# An antibody Fv against a phosphopantetheine-binding protein

The surface this antibody covers is made of short helices and adjoining loops, with exposed aromatic and aliphatic side chains bordered by lysines. It belongs to a phosphopantetheine-binding protein from an uncultured Aquimarina species, and the sequence may be just one domain.

Target: QTDLEKALCDIWVSVLGIEQVGITDHFFKIGGNSILAMQLVHKISEQQSINIKVYDLFKFPTIKQLLEYTTKEESVEIPKLSERITPLSFSQQR

Starting Fv: VH: QVQLVQSGAEVKKPGASVKVSCKASGYTFTDYIISWVRQAPGQGLEWMGWIKPADDFASYNQKLQGRVTMTTDTSTSTAYMELRSLRSDDTAVYYCAREDSPFNPEGEYWGQGTLVTVSS VL: DIVMTQSPDSLAVSLGERATINCKSSQSLYFGNMGKNLLTWYQQKPGQPPKLLIYWASKRDSGVPDRFSGSGSGTDFTLTISSLQAEDVAVYYCQSLFNLKLTFGQGTKLEIK

The two are predicted to dock like this:
């Protein structure tokens, strides 16, 4: 596990109130819900400077999937993705 | 052309089970959720649940929990809804619908509906 | 569980007049992360599946005529048809998302007076 993966595991643990989590554990299947998802994305933004929305977590509900998504976003600067970005999650639009 | 084609009408006796299929085409099956909704004759719409084919995560109407199971087969792009321990008040048209997510109904398409009749 | 209550249960409105349908939820539907109210309006004509009209309380789906509008926030929502047409005769449903569960209102039957 990378340092970033360990940090995200700690955030998952903190939000869900569980002992430990693996990077392939599905947030919503191990006790997550919409309220906890909002807390999670806030902590990720605050502690790791990674900006994701609850919708992104719904689409990519494991740490592994979420990091793959954010890494892909950082390496691809395609203007069309911006047409779905509002104050809301970009991926929640048509 | 997005299309959801449901299995044919069924007649069942109380206590039996029914499994309705919903075959999707014209899009990437794992990019959307499938929602199941039923409507008894002359009655309103009742949400039964939704399932996310990408990971089989599902949410169910609590009133039906314990009797309903939703599954998918991604190799055939088909969603299934099984309702067990049937009662006469389960007589309804059962619909599947595609939605982007529970947060966003964009890209919504409906199946034609499947009439399930439960009678002794 | 969330309760969705529509009013009235039915109404009759003259062609060209305004129709107003109300929907009330037992819990706030405002989802702060999205900045949206997670309330959807559907239209259903006899023998057809429901048709999406409005989502996020006020956004019209593609192809929905301008005479349909949605408003409200929190727990109180309104669907308005500004100038009723003959083809608008239908049953209208509101639907909420709360804690990953969807809930329909009981429906409102709209007829021509």
């Amino acid at each position: 596990q990378t340092d970033l993966e360990k940090a995200l595991c700690d955030i998952w643990v903190s939000v869900l109130g569980i002992e430990q989590v693996g990077i392939t554990d599905h947030f919503f299947k191990i006790g997550g819900n919409s309220i906890l998802a909002m807390q999670l994305v806030h902590k990720i933004s605050e502690q790791q400077s990674i900006n994701i929305k609850v919708y992104d977590l719904f689409k990519f509900p494991t740490i592994k999937q979420l990091l793959e998504y954010t890494t892909k976003e950082e390496s691809v600067e395609i203007p069309k993705l911006s047409e779905r970005i509002t104050p809301l999650s970009f991926s929640q639009q048509r | 052309q997005v299309q959801l084609v449901q299995s044919g009408a069924e007649v069942k006796k109380p206590g039996a089970s029914v499994k309705v299929s919903c075959k999707a085409s014209g899009y990437t099956f794992t990019d959307y959720i499938i929602s199941w909704v039923r409507q008894a004759p002359g009655q309103g719409l009742e949400w039964m649940g939704w399932i996310k084919p990408a990971d089989d995560f599902a949410s169910y109407n609590q009133k039906l929990q314990g009797r309903v199971t939703m599954t998918t087969d991604t190799s055939t792009s088909t969603a299934y809804m099984e309702l067990r321990s049937l009662r006469s008040d389960d007589t309804a048209v059962y619909y599947c619908a595609r939605e982007d997510s529970p947060f966003n109904p964009e890209g919504e398409y409906w199946g034609q509906g499947t009439l399930v009749t439960v009678s002794s | 569980d969330i309760v969705m209550t529509q009013s009235p249960d039915s109404l009759a409105v003259s062609l060209g007049e305004r129709a107003t349908i109300n929907c009330k939820s037992s819990q706030s539907l405002y989802f702060g992360n999205m900045g949206k109210n997670l309330l959807t309006w559907y239209q259903q004509k006899p023998g057809q599946p429901p048709k999406l009209l409005i989502y996020w309380a006020s956004k019209r789906d593609s192809g929905v005529p301008d005479r349909f509008s949605g408003s409200g926030s929190g727990t109180d929502f309104t669907l308005t048809i500004s100038s009723l047409q003959a083809e608008d005769v239908a049953v209208y449903y509101c639907q909420s998302l709360f804690n990953l569960k969807l809930t329909f209102g009981q429906g409102t039957k709209l007829e021509i007076k």

Structures and binding effects alike are computed, so they are plausible estimates rather than measurements. HC and LC denote the binder's heavy and light chains, each numbered sequentially. Every candidate is built on, and compared with, the working design, the best so far.

## Target Phe58 and its neighbors

The first candidate combines HC Lys52Asn and HC Asp55Gln. Lys52 lies against target Phe58 and hydrogen-bonds to its backbone, while Asp55 bonds to target His26 and, through a backbone link, Lys29. For binding, the pair is predicted to be strongly detrimental. No reliable pose emerges; the shorter asparagine may fail to reach Phe58, or glutamine may fit His26 poorly.

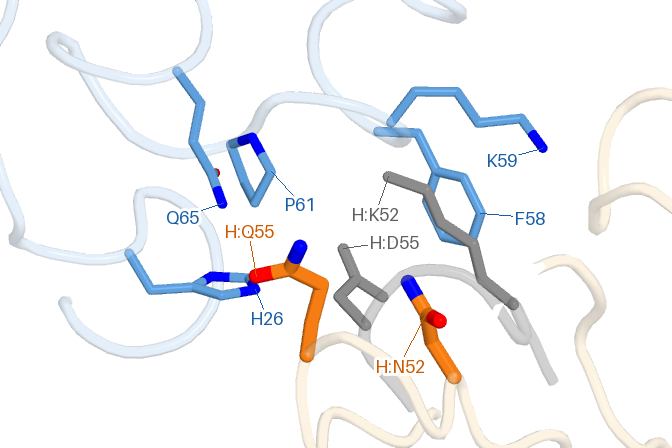
HC Lys52Asn and Asp55Gln near target His26, Phe58 and Lys59, with old side chains gray, new ones orange and target residues blue. Only one of the repeated predictions is pictured each time, with dashes for its possible hydrogen bonds; the text counts only contacts that most of the models share.

HC Phe57Arg and LC Leu100Tyr alter a ring resting on target His26, Phe28, Lys29 and Phe58, and a leucine touching Phe28. Predicted affinity is greatly reduced, and the placement becomes uncertain. Arginine brings positive charge near Lys29, and tyrosine may crowd Phe28.

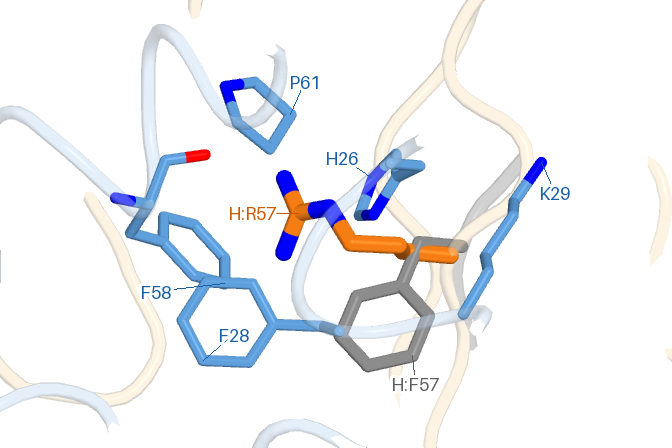
HC Phe57Arg, overlaid on the earlier pose, with target His26, Phe28, Lys29 and Phe58.

HC Ile33Pro changes a contact with target Phe58, and HC Asn104Asp a residue with no stable partner. In the model, they leave the binder much worse at binding. It finds no settled position, perhaps because proline distorts the backbone supporting Phe58.

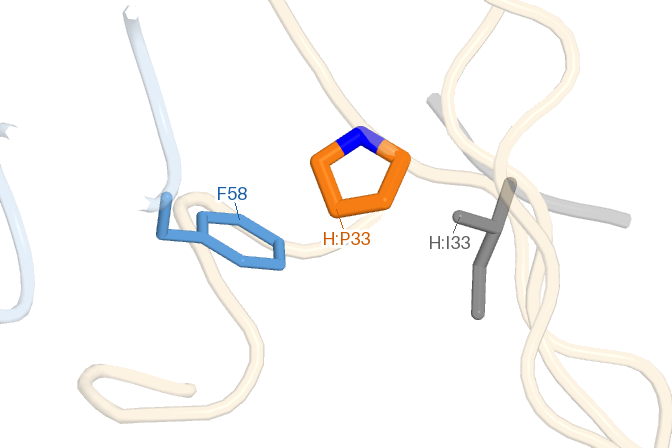
HC Ile33Pro beside target Phe58.

## The LC flank and the HC loops

LC Phe31Met replaces a ring lying on target Met38 and Val54, alongside LC Asn99Asp at a residue grazing target Asn33 and Ser34. The predicted effect is beneficial, and this becomes the working design. Met31 touches only Met38, and Asp99 still just grazes its neighbors. Flexible methionine may suit this aliphatic patch, but the contacts do not explain the gain.

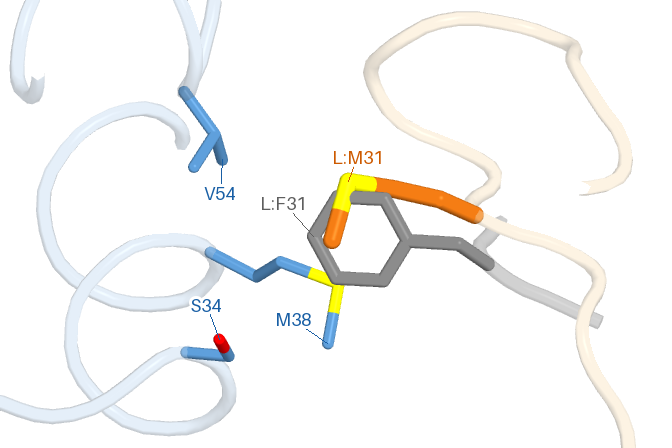
LC Phe31Met with target Ser34, Met38 and Val54.

HC Asp56Gly alters a residue without a steady contact, and HC Asp100Glu one that hydrogen-bonds to target Tyr55 and forms a salt bridge with Lys59. Computed affinity is essentially unchanged, so neither is kept. Glu100 preserves both interactions, plausibly because it retains the carboxylate, and Gly56 brushes target Lys29. The HC Asp31 link to Lys59 and the LC Met31 contact with Met38 disappear.

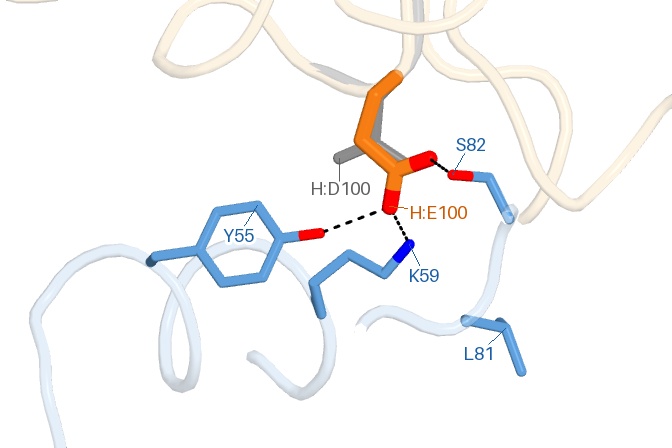
HC Asp100Glu with target Tyr55 and Lys59, the old binder overlaid on the new pose.

HC Pro102Gly and LC Leu100Gln change residues touching target Phe58 and Phe28, respectively. The modelled binder appears far worse at binding and has no dependable pose. Glycine probably loosens CDR-H3, while glutamine offers an aromatic ring a more polar partner.

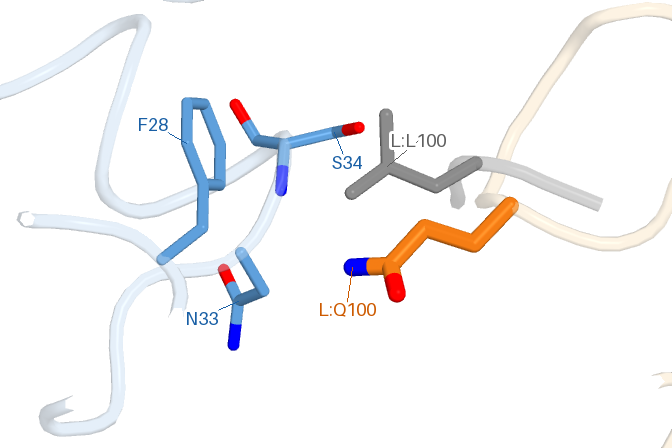
LC Leu100Gln, overlaid on the earlier pose, with target Phe28, Asn33 and Ser34.

HC Phe57Leu and HC Pro102Ser alter two neighbors of target Phe58, the first also covering His26, Phe28 and Lys29. They are predicted to be highly detrimental. The complex is poorly defined, possibly because both surrender nonpolar surface: leucine lacks the broad ring, and serine lacks proline's compact one.

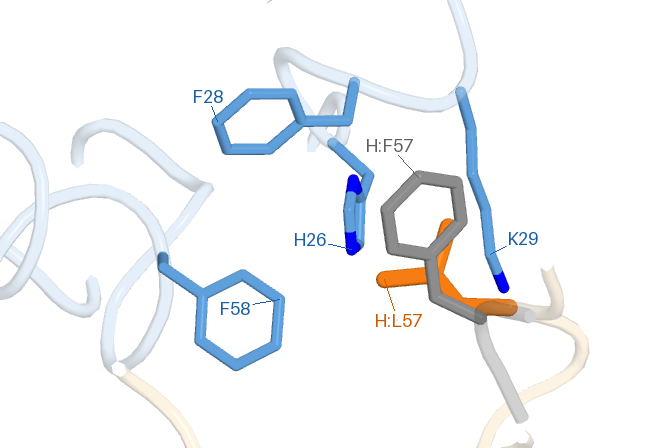
HC Phe57Leu, overlaid on the earlier pose, with target His26, Phe28, Lys29 and Phe58.

## The rim of the site

HC Asp31Trp changes a residue with a backbone hydrogen bond to target Lys59, and LC Asp99Glu lengthens one skimming target Asn33 and Ser34. Expected affinity falls sharply. The backbone bond survives, but the binder shifts and Glu99 meets target Ile35. Added bulk at either edge may displace it.

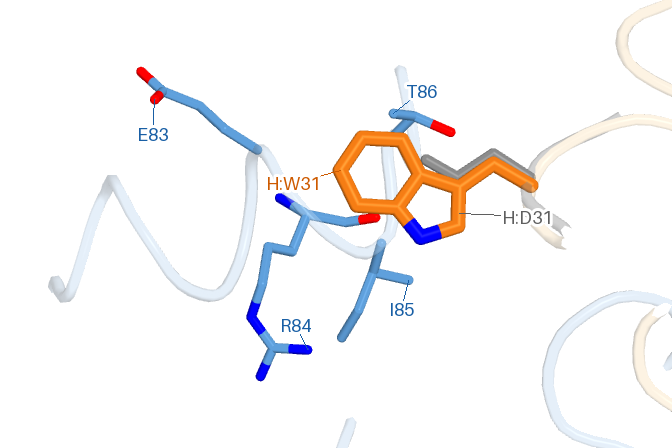
HC Asp31Trp with target Glu83, Arg84, Ile85 and Thr86, the old binder overlaid on the new pose.

HC Asp31Gly revisits that Lys59 partner, together with LC Asn33Arg. The asparagine bonds to the backbone of target Ile52 and Val54 and lies against Lys53 and Val54. In the model, this candidate binds much less well. Gly31 keeps its bond, whereas Arg33 reaches to target Met38, Val41 and His42, hydrogen-bonding to the last. Arginine may be too long for the original backbone site, although both replacements at HC 31 also remove an acid near Lys59.

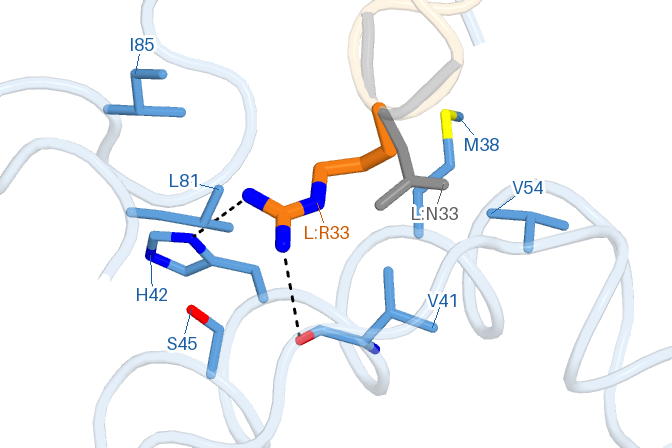
LC Asn33Arg with target Met38, Val41, His42 and Val54, the old binder overlaid on the new pose.

## The aromatic center

HC Ile33Leu and HC Lys52Gln both change side chains pressed against target Phe58, the lysine also bonding to its backbone. For predicted binding, they are severely detrimental, with no convincing pose. Leucine branches differently and glutamine is shorter and uncharged, so the fit may depend on exact shape and reach.

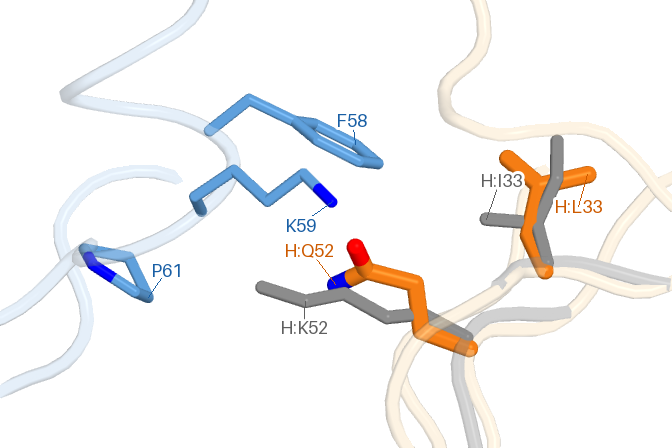
HC Ile33Leu and Lys52Gln, overlaid on the earlier pose, with target Phe58, Lys59 and Pro61.

HC Ile33Arg and LC Leu100Phe replace aliphatic partners of target Phe58 and Phe28. Modelled affinity is heavily reduced, and the binder's position is unresolved. Arginine may bury a charge, and phenylalanine may not fit where leucine does.

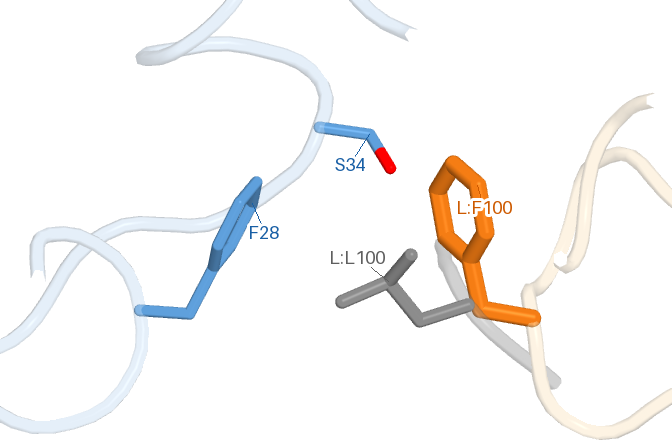
LC Leu100Phe, overlaid on the earlier pose, with target Phe28 and Ser34.

HC Asp55Gly removes the partner of target His26 and Lys29, while HC Phe103Asp replaces a ring spanning target Val54, Tyr55 and Phe58. The binder appears far poorer at binding in the prediction. No arrangement is well supported; likely costs are a missing hydrogen bond and a carboxylate against a nonpolar patch.

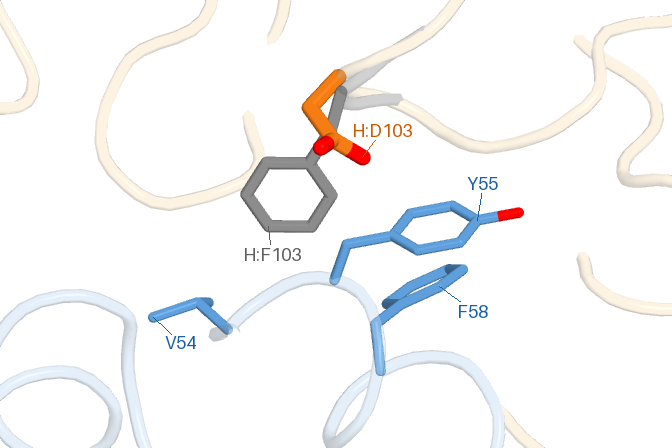
HC Phe103Asp, overlaid on the earlier pose, with target Val54, Tyr55 and Phe58.

## Around target Val54 and Tyr55

HC Ser101Pro changes a contact with target Tyr55 and Phe58, and LC Asn33Asp the residue bonded to the backbone of target Ile52 and Val54. The combination is predicted to be very detrimental and yields no trustworthy pose. A second consecutive proline could bend CDR-H3 out of place, though either replacement might be responsible.

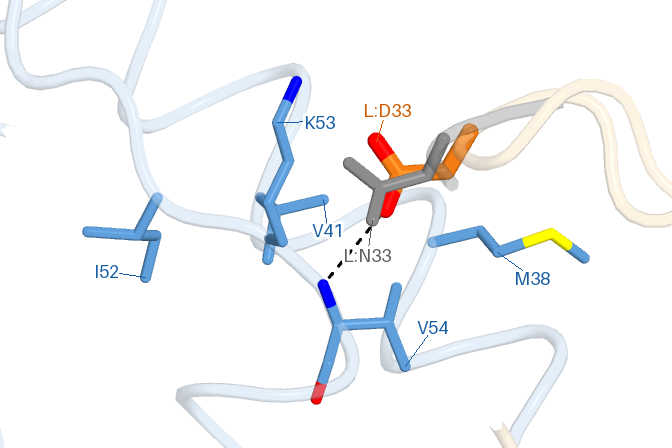
LC Asn33Asp with target Ile52, Lys53 and Val54.

LC Asn33Asp returns at that backbone site, now with HC Asp100Glu at the partner of target Tyr55 and Lys59. Predicted affinity is improved, and both enter the working design. Asp33 loses the Ile52 bond but keeps the one to Val54, and its charge may suit neighboring Lys53. Glu100 retains its interactions and adds a backbone bond to Lys59, while LC Asp99 gains one to target Ser34. Neither replacement is tested alone, but the result points to Ser101Pro as the previous candidate's likely problem.

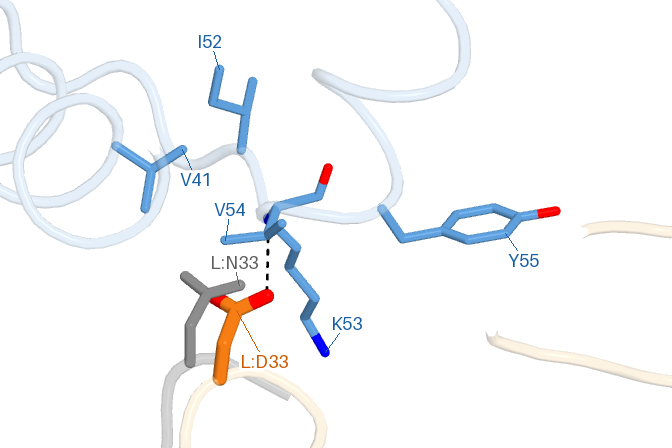
LC Asn33Asp with target Ile52, Lys53, Val54 and Tyr55.

HC Ser101Thr enlarges a residue touching target Phe58, and LC Asp33Pro replaces the acid lying against Lys53 and bonded to Val54. In the model, binding becomes much weaker. Thr101 touches Phe58 and Lys59, Pro33 touches Met38 and Val54, and HC Phe57 regains contact with Phe58. However, the bonds from LC 33 to Val54 and LC Asp99 to Ser34 vanish, suggesting that extra packing cannot replace them.

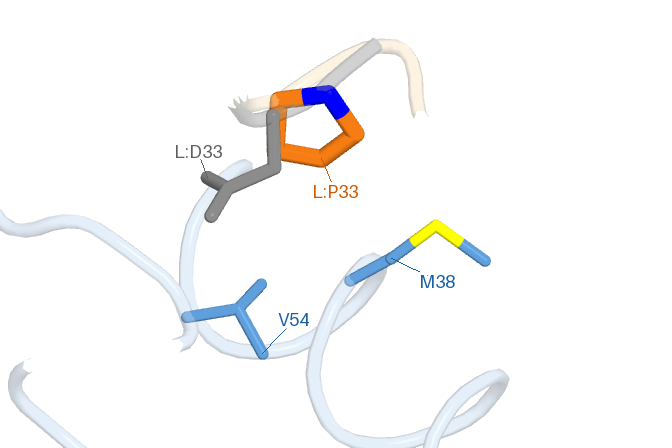
LC Asp33Pro with target Met38 and Val54, the old binder overlaid on the new pose.

LC Gly32Ser and LC Leu102Phe change two residues with no lasting target contact. They are predicted to be beneficial and join the working design. Ser32 only brushes target Met38, and Phe102 has no steady contact. Yet HC Ser101 now meets Tyr55, LC Asp33 meets Met38, and LC Asp99 rests on Ser34, so the gain may come indirectly through loop positioning.

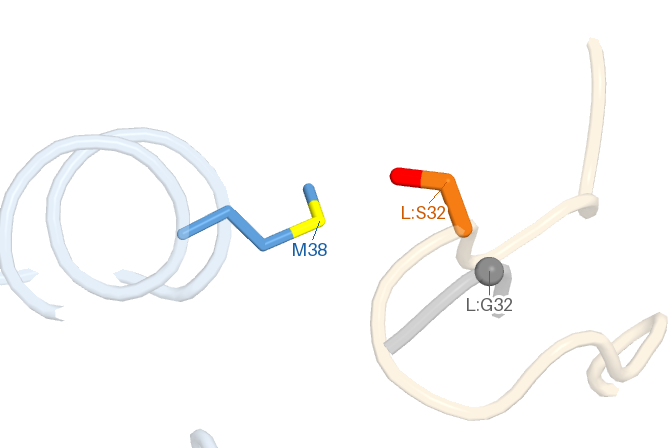
LC Gly32Ser beside target Met38.

HC Asp56Gly recurs at a residue now grazing target Lys29, paired with LC Tyr30Phe at one without a stable contact. Computed affinity is about the same, and the working design stands. Gly56 still grazes Lys29 and Phe30 gains no partner, consistent with both positions being peripheral.

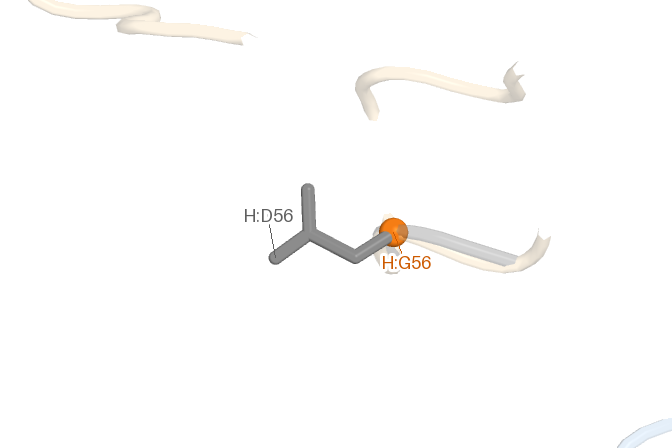
HC Asp56Gly, with no target residue close enough to be drawn.

## What the target wants

The best design carries HC Asp100Glu and LC Phe31Met, Gly32Ser, Asn33Asp, Asn99Asp and Leu102Phe. Its modelled interface is well defined, and it is predicted to bind far better than the starting Fv.

Final Fv: VH: QVQLVQSGAEVKKPGASVKVSCKASGYTFTDYIISWVRQAPGQGLEWMGWIKPADDFASYNQKLQGRVTMTTDTSTSTAYMELRSLRSDDTAVYYCAREESPFNPEGEYWGQGTLVTVSS VL: DIVMTQSPDSLAVSLGERATINCKSSQSLYMSDMGKNLLTWYQQKPGQPPKLLIYWASKRDSGVPDRFSGSGSGTDFTLTISSLQAEDVAVYYCQSLFDLKFTFGQGTKLEIK

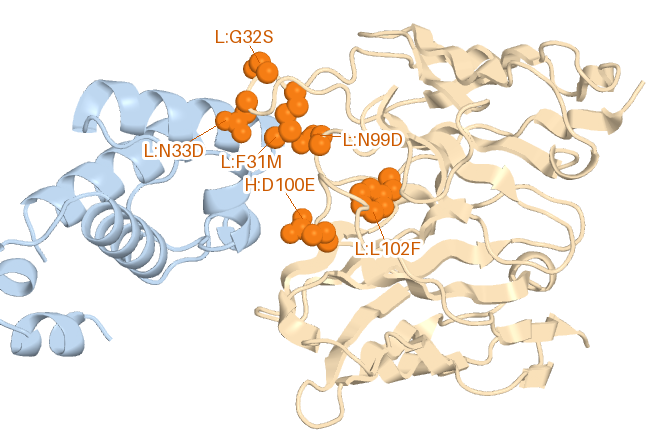
The final complex, with the target pale blue, the binder pale orange and side chains that differ from the start as orange spheres.

The predictions favor a close, largely nonpolar enclosure of target Phe58 by HC Ile33, Trp50, Pro102 and Phe103, with HC Lys52 reaching its backbone. Target Phe28 takes the ring of HC Phe57 and the aliphatic LC Leu100, and LC Met31 covers Val54.

Around this center, they favor carboxylates: HC Asp55 at target His26, HC Glu100 at Tyr55, LC Asp33 at the Val54 backbone and LC Asp99 at the Ser34 backbone. The salt bridge to Lys59 is absent from the final model, so it may be dispensable. HC Ser101 stays small beside Tyr55.

Because replacements come in pairs, individual blame remains uncertain. Still, the predictions disfavor new charge, lost rings or altered shape around the two target phenylalanines, as well as new prolines in the contact loops and bulky additions at the rim. The room for improvement appears to lie mainly in modest changes to the LC loops, with the HC enclosure of Phe58 left intact.